# Editing a minibinder against the acetolactate synthase small subunit

Our target is the acetolactate synthase small subunit from Microbacterium.

Target sequence: MTTDINDRWVAFVTVADRSGTVTGLANMFSTRGVSFESFHTLSVRDGVGRMSITFRGSERLARVLIRTLERLDVVRSVQLENTSDERVRAIAVLGSSVIIGPFADVEAQLDEALAEGETLVAFTVLPPE

Starting binder, 63 residues: DRYAELFRDAPEFAERQFGDDPNYRISLYILPDRDPDRGTVTLVLQVWDSKGNLYTFRFTVPQ

Predicted starting complex, target first:
Amino acid sequence: MTTDINDRWVAFVTVADRSGTVTGLANMFSTRGVSFESFHTLSVRDGVGRMSITFRGSERLARVLIRTLERLDVVRSVQLENTSDERVRAIAVLGSSVIIGPFADVEAQLDEALAEGETLVAFTVLPPE
Amino acid sequence: DRYAELFRDAPEFAERQFGDDPNYRISLYILPDRDPDRGTVTLVLQVWDSKGNLYTFRFTVPQ
Repeated sequence: MTTDINDRWVAFVTVADRSGTVTGLANMFSTRGVSFESFHTLSVRDGVGRMSITFRGSERLARVLIRTLERLDVVRSVQLENTSDERVRAIAVLGSSVIIGPFADVEAQLDEALAEGETLVAFTVLPPE
Repeated sequence: DRYAELFRDAPEFAERQFGDDPNYRISLYILPDRDPDRGTVTLVLQVWDSKGNLYTFRFTVPQ
């Protein structure tokens, strides 16, 4: 069970895959006072990249950020989701196992595994469908 | 705001080291902190190259 219901967001961003796009997006978020939690490249294909970015903020702040992203010429689309949505999935690779499922469930299981001394090897957040 | 600078700097580091690989992927995330009184945060950068090799870099900075 988490205590931060409805204040954690994930943006799934489709971008033109060219030099500087990833660093430009990271810089845009870092300069606007958003509390980042993760940034993942999901795929790169045919000059197009897909990424997930998780962060904390009010819904209003999140919507403003999405509109700002959509105005960048390298950004083709943005899908904003609340991490409590069961369609938002995650993968956590541990030293001896892999946890896959809805983001909130994976996070809870990961917290338990880390408390028991397991090592987090890799983590990513995946879009609905 | 060393954390914010690191979040910006890590993707640039990845591009410098792996930019010749057209299909490299990154994951950048905060390592869950079991000791909240430490006053630091660890940012993990992981890079998968097109050959399937995984590289992991850790950056620990004051909050």

Every structure and every effect on binding here is computed rather than measured.

## 1. Y3T and I26P

With Y3T in a loop and I26P in the first strand, the binder is predicted to hold the target less firmly. Neither this mutant nor the starting design docks convincingly, so we have no contacts to compare, though proline generally suits strands poorly. The starting design remains our best so far, which we call the reference.

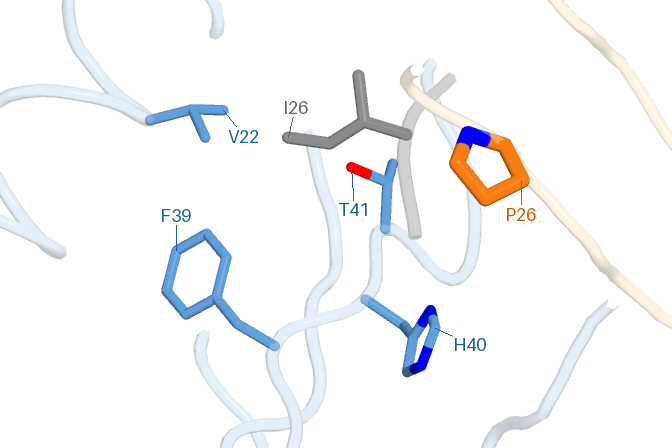
I26P near target V22, F39, H40 and T41, with the old side chain in gray, the new one in orange and target residues in blue. These views use one predicted model apiece and draw its polar contacts as dashes; the description keeps to bonds found in a majority of the models.

## 2. R8T and I30Q

Adding R8T and I30Q should make binding about the same. The binder's first helix loses a positive charge and its first strand gains a polar group, but its placement on the target is still uncertain. We keep neither edit.

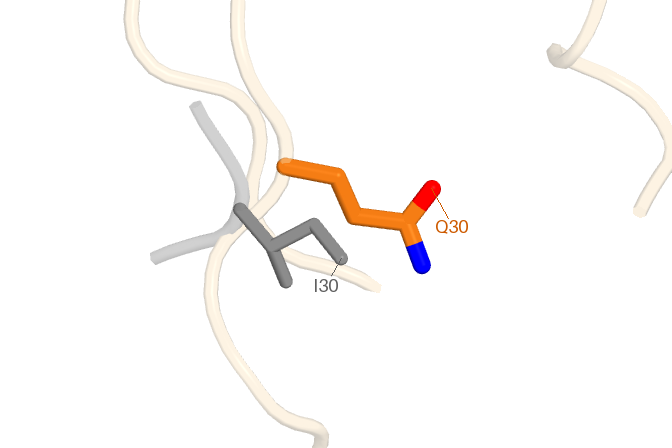
I30Q, with the old binder overlaid on the new pose and no target residue near enough to draw.

## 3. F7L and I26R

Introducing F7L and I26R decreases the predicted affinity. An aromatic ring leaves the binder's helix and a charge replaces a hydrophobic strand residue. Without a reliable pose we cannot say which matters, and the reference stands.

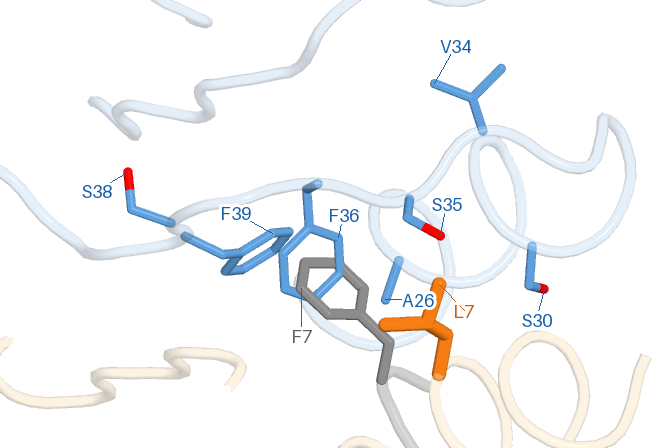
F7L near target A26, S30, S35, F36 and F39.

## 4. R8H, L28W, P32M and L54W

The expected effect of R8H, L28W, P32M and L54W on affinity is detrimental. Bulky tryptophans in the first and third strands might strain so small a fold, but there is no dependable complex in which to check. We drop all four edits.

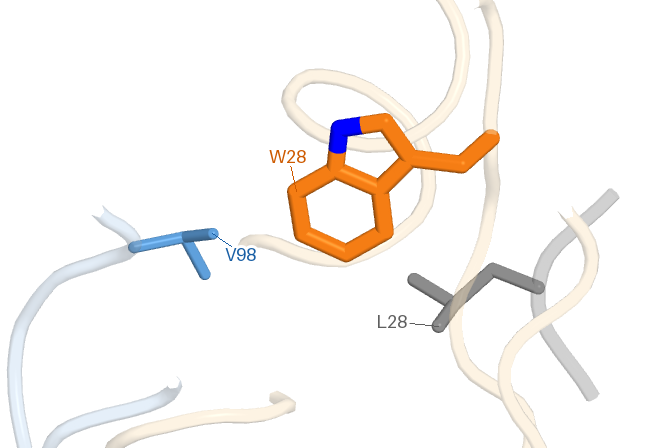
L28W near target V98, with the old binder overlaid on the new pose.

## 5. R25K and Q46Y

Predicted binding with R25K and Q46Y worsens. The binder keeps a positive charge in its first strand and gains a ring in its second. Docking remains unresolved, so contacts offer no explanation, and the reference is unchanged.

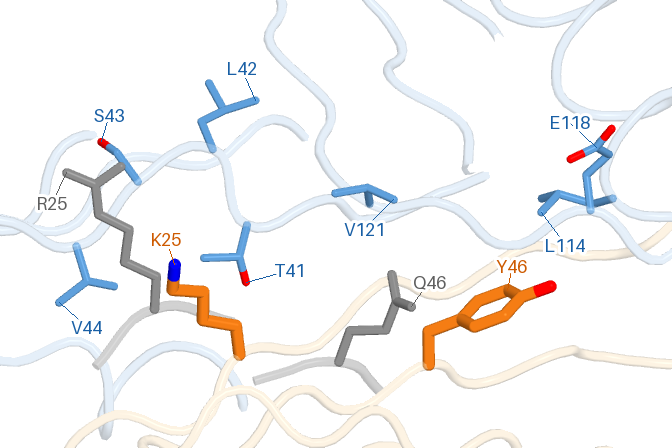
R25K and Q46Y, with target T41 to V44, L114, E118 and V121.

## 6. I26P and Q46N

Together, I26P and Q46N are predicted to make the binder bind worse. Again we have no trustworthy pose. The strand proline is a suspect, but it comes with a shortened side chain in the second strand, so we cannot single it out. We discard both.

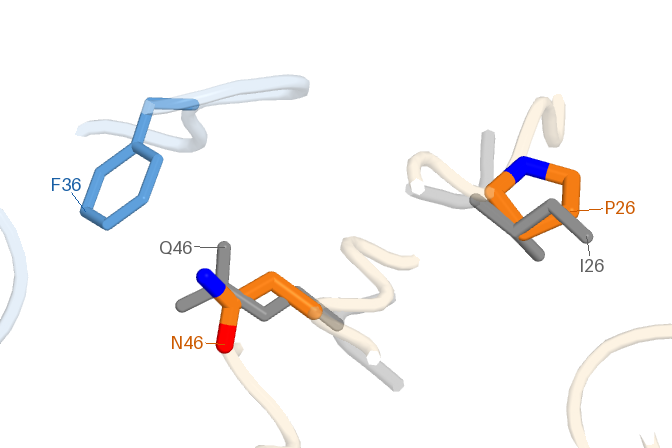
I26P and Q46N, with target F36 and the old binder overlaid on the new pose.

## 7. E15I and R34Y

With E15I and R34Y, the modelled binder holds the target less firmly. Charged residues in its helix and in a loop give way to more hydrophobic ones, yet no clear binding site emerges. We stay with the starting design.

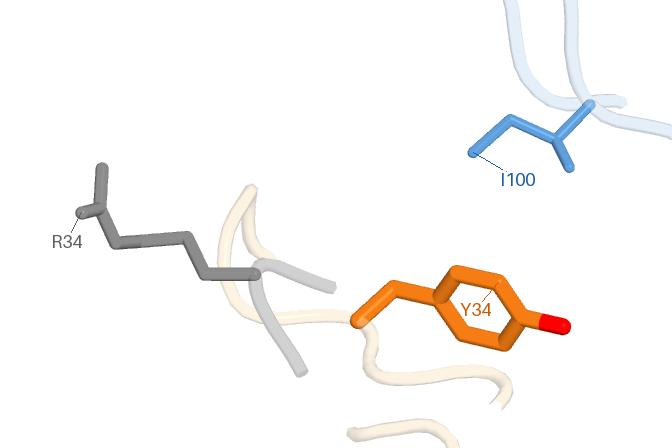
R34Y near target I100, with the old binder overlaid on the new pose.

## 8. F7R, R8V, P11L and R25L

Adding F7R, R8V, P11L and R25L should make binding far tighter. Now we have a credible pose. On the binder's helix, R7 hydrogen-bonds to target S35 and the backbone of F36, and also rests against F36. Binder V8 meets target A26, while binder L11 nestles among target V22, F36 and F39. On the first strand, binder L25 lies against target T41.

Leucine at position 11 plausibly does two jobs, removing a proline from the helix and covering a hydrophobic patch. The edits arrive together, though, so the credit is shared. This mutant becomes the reference.

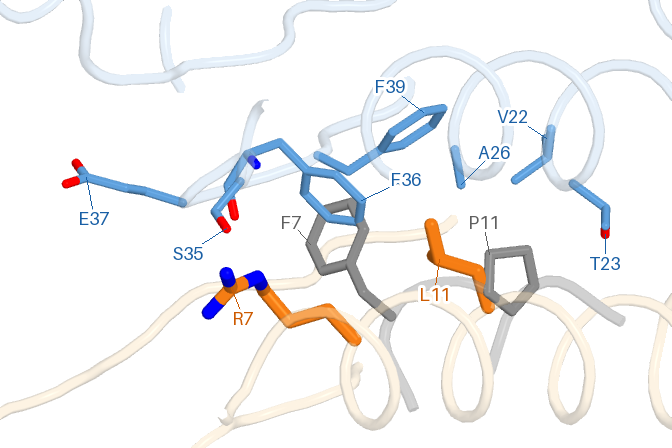
P11L and F7R, with target V22, T23, A26, S35, F36 and F39.

## 9. A4P and I30M

Introducing A4P and I30M increases the predicted affinity. The edited residues themselves explain little: binder position 4 loses a faint contact with target S35, and M30 only grazes target E37, as isoleucine did.

Elsewhere, binder V8 gains packing against target F36, and binder E15 gains a hydrogen bond to the backbone of target T21. Perhaps the helix seats a little better, with proline tolerated near its start. We carry both edits forward.

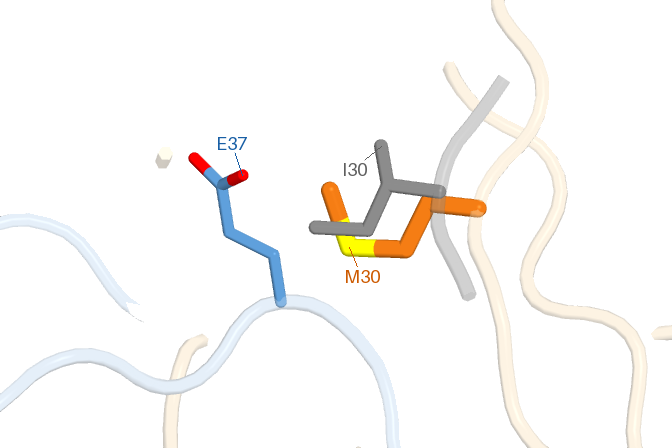
I30M beside target E37.

## 10. N23E and Y24A

The predicted effect of N23E and Y24A on affinity is beneficial. In this binder loop, N23 only brushes target R18 and V44, whereas E23 packs against V44. Binder Y24 has packing and a backbone hydrogen bond with target R18, which A24 exchanges for light contact with target T41 and V44.

That trade does not obviously explain a gain, although a smaller side chain may let the loop settle more easily. Both edits join the reference.

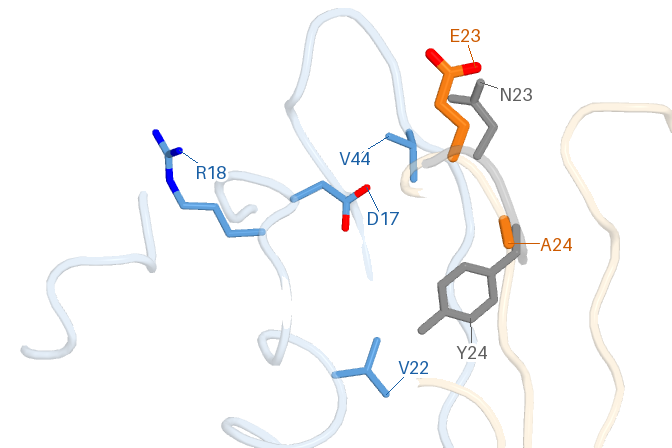
Y24A and N23E, with target D17, R18, V22 and V44.

## 11. E15Q and R34S

Predicted binding with E15Q and R34S worsens. In the reference, binder E15 hydrogen-bonds to the target backbone from G20 through T23, and to the T23 side chain. This is the start of a target helix, where exposed backbone NH groups welcome a negative charge. Neutral Q15 loses those bonds and merely packs against target T23.

The binder's loop edit, R34S, gives up only faint contacts with target G117 and E118, and binder E23 also loses its packing on target V44. The missing carboxylate looks the likelier cause. We keep the reference.

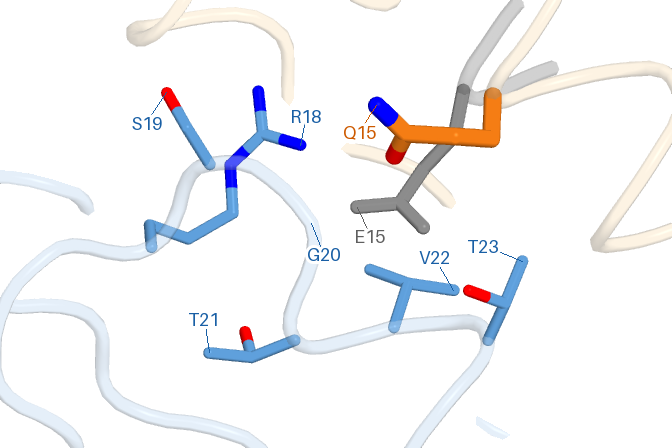
E15Q beside target R18 through T23.

## 12. E15Q and E23D

The pair E15Q and E23D is expected to make the binder bind worse. Binder Q15 again loses the hydrogen bonds at the target helix, and now hardly reaches target R18 and T23. The shorter binder D23 only skims target R18 and V44.

New backbone hydrogen bonds from binder D21 and P22 to target R18 do not appear to compensate. Seeing the same loss alongside a different second edit strengthens the case for glutamate at position 15. Neither edit stays.

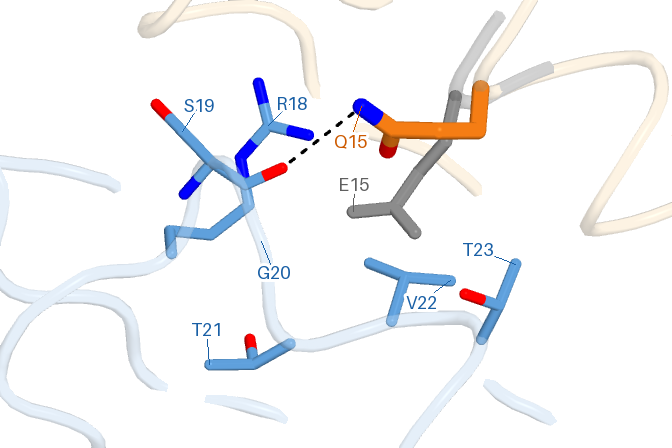
E15Q with target R18, G20, T21, V22 and T23.

## 13. E12S and N53R

With E12S and N53R, the binder is predicted to hold the target more firmly. Binder position 12 packs against target T23 both before and after, and position 53, in the third strand, has no lasting target contact either way. The contacts leave this gain unexplained, though both edits make the binder's net charge more positive. This mutant is our new reference.

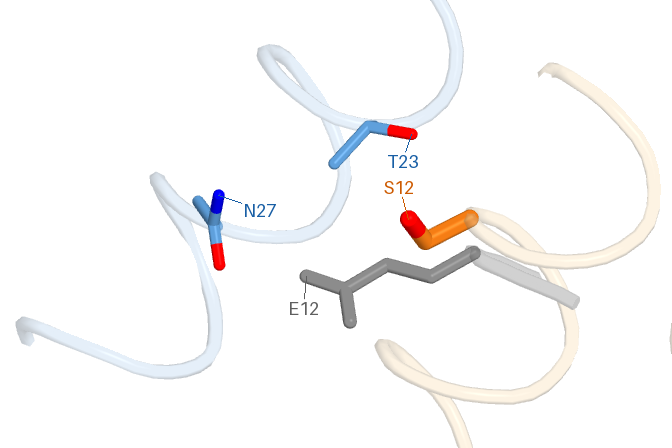
E12S near target T23 and N27.

## 14. Y3T and W48R

Adding Y3T and W48R should make binding weaker. Neither binder position holds a stable contact with the target, before or after. Removing aromatic residues from a loop and the second strand may unsettle the binder's own fold, but that is only an inference. We keep the reference.

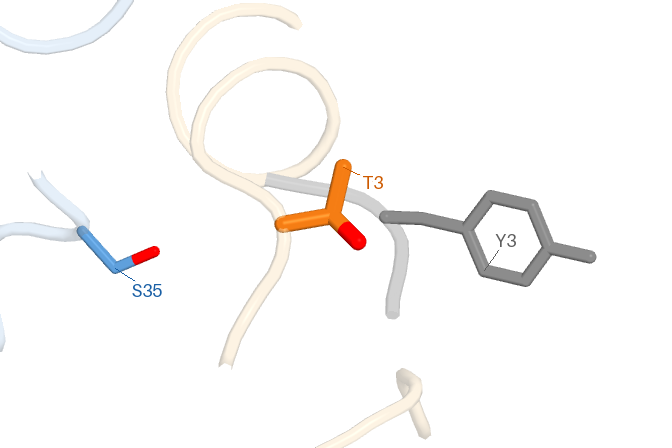
Y3T near target S35.

## 15. I26P and P36D

Introducing I26P and P36D decreases the predicted affinity. Binder I26 pairs its backbone with target T41 and packs its side chain against target V22. Proline retains backbone bonding to T41 but packs there instead of on V22. Binder position 36, in a loop, makes no sustained contact in either design.

Binder E15 also loses the salt bridge, and A24 the backbone hydrogen bond, that the reference makes with target R18. New packing of binder V8 on target N27 and binder L25 on target V44 seems insufficient to offset this. We drop both edits.

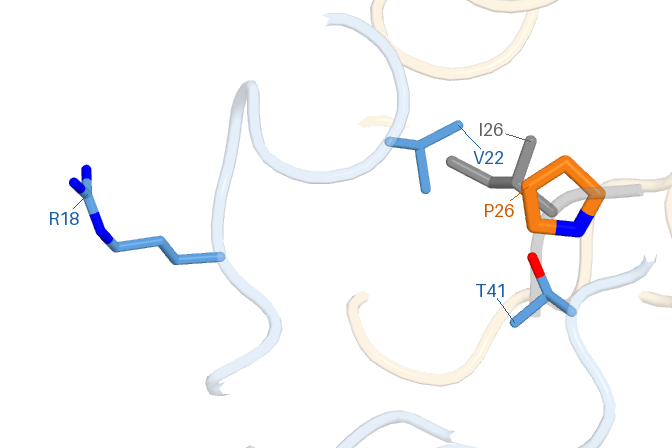
I26P with target R18, V22 and T41.

## 16. L25Y and I26V

The expected effect of L25Y and I26V on affinity is strongly detrimental. Binder Y25 keeps leucine's contacts with target T41 and S43 and adds L42. Binder V26 keeps the backbone bonds to target T41 but no longer reaches target V22, and binder S12 loses its packing on target T23.

As with proline, losing the V22 contact accompanies a poorer prediction, suggesting that isoleucine's shape matters. The larger tyrosine could contribute too. The reference stands.

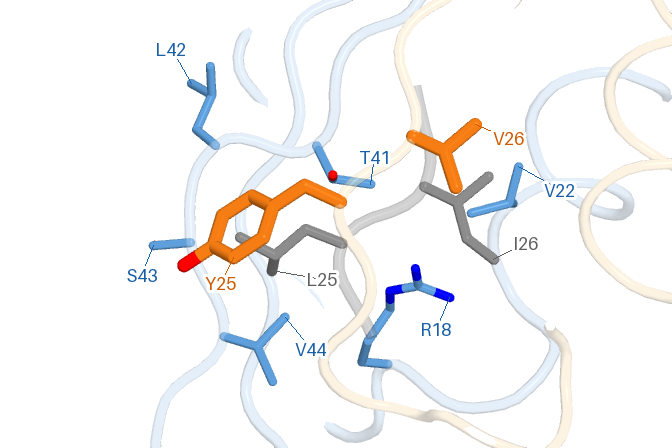
I26V and L25Y, with target R18, V22 and T41 to V44.

## 17. R7F and D21Y

Predicted binding with R7F and D21Y worsens sharply. Binder F7 lies against target F36, E37 and S38 but cannot make arginine's hydrogen bonds. In the loop, where binder D21 scarcely touches target R18, Y21 packs against target V15, D17, V22, T41, V44 and M51 and hydrogen-bonds to the G49 backbone.

The interface rearranges. Binder P4, V8 and D20 gain contacts with target S30, N27 and S19, respectively, but binder L11 leaves target F36 and F39, and binder S12 leaves target T23. The new contacts apparently cannot replace the helix's original grip. We keep neither edit.

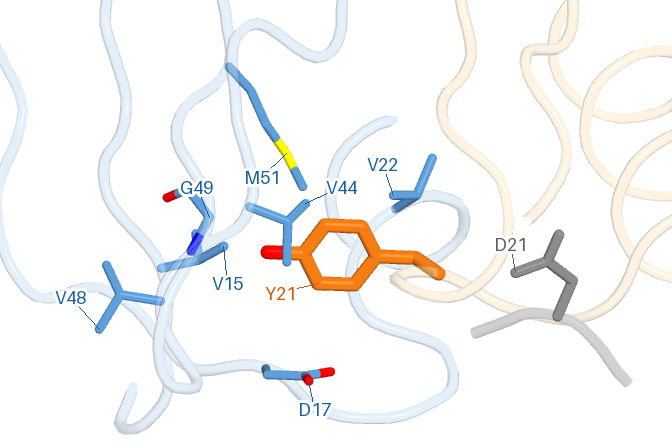
D21Y among target V15, D17, V22, V44, G49 and M51, with the old binder overlaid on the new pose.

## 18. E23V and L28E

The pair E23V and L28E is predicted to make the binder bind much worse. In the reference, binder E23 has only slight contact with target V44, while binder L28 packs against target F36 and pairs its backbone with F39. The mutant no longer docks reliably. A charge against that aromatic patch is the likelier culprit, though it is not tested alone. We discard both edits.

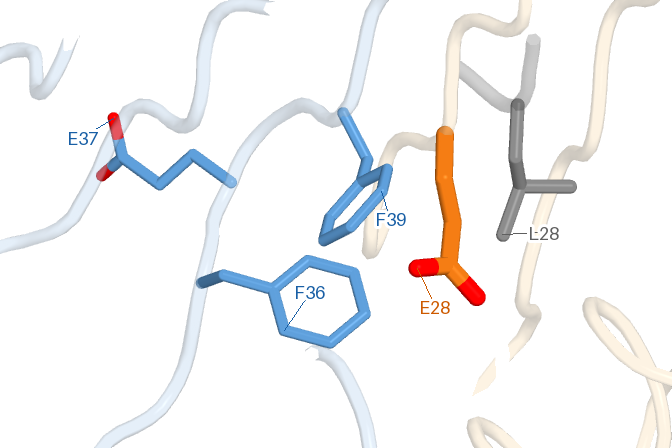
L28E with target F36, E37 and F39.

## 19. L25E and I26E

With L25E and I26E, the modelled binder holds the target far less firmly. In the reference, binder L25 covers target T41 and S43, and binder I26 meets target V22 and bonds to T41. With glutamates here, no dependable pose remains, probably because neighbouring negative charges are costly to bury in place of hydrophobic packing. The reference is unchanged.

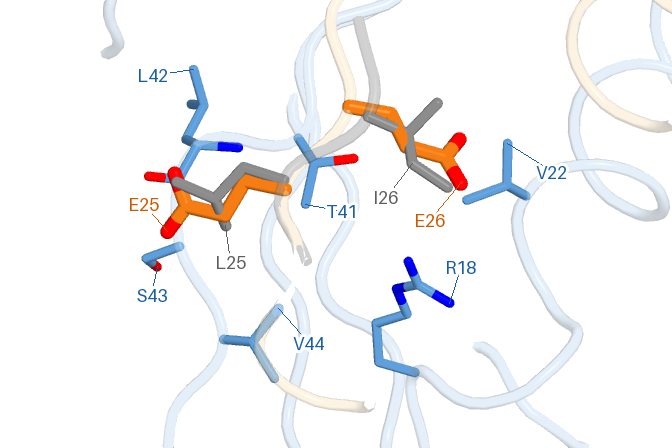
L25E and I26E, with target R18, V22 and T41 to V44, and the mutant overlaid on the earlier design's pose.

## The final design

The best design overall is mutant 13, which carries A4P, F7R, R8V, P11L, E12S, N23E, Y24A, R25L, I30M and N53R. It has a confidently modelled interface and is predicted to bind far better than the starting design.

Final binder: DRYPELRVDALSFAERQFGDDPEALISLYMLPDRDPDRGTVTLVLQVWDSKGRLYTFRFTVPQ

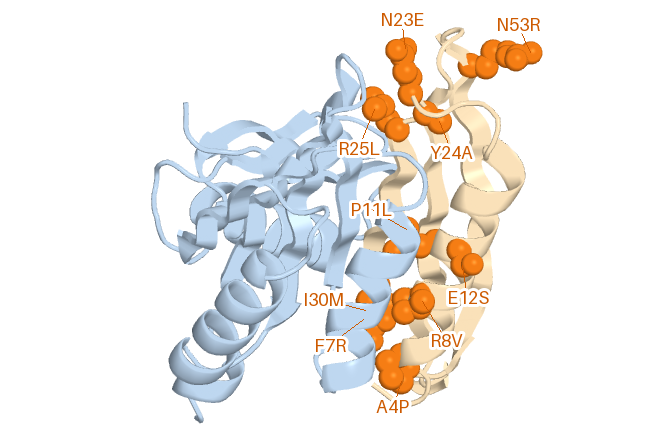
The whole final complex, with the target in pale blue, the binder in pale orange and side chains that differ from the start as orange spheres.

## What this target wants from a binder

The predictions favor a helix and a strand working together. On the binder's helix, they favor arginine at 7 for hydrogen bonds to target S35 and F36, valine at 8 against target A26, and leucine at 11 over target V22, F36 and F39. They favor glutamate at 15, which caps the target helix and forms a salt bridge with target R18.

On the binder's strand, they favor backbone pairing with target T41 and F39, supported by leucine at 25, isoleucine at 26 and leucine at 28. Binder S27 and Y29 against target H40, and L31 against target L120, extend that surface, though they are never varied.

The predictions disfavor charges at binder positions 25, 26 and 28, proline or valine at 26, loss of the carboxylate at 15, and new bulk that pulls L11 off its patch. Since every mutant combines edits, these preferences remain inferences, best supported where the same lost contact recurs with the same outcome.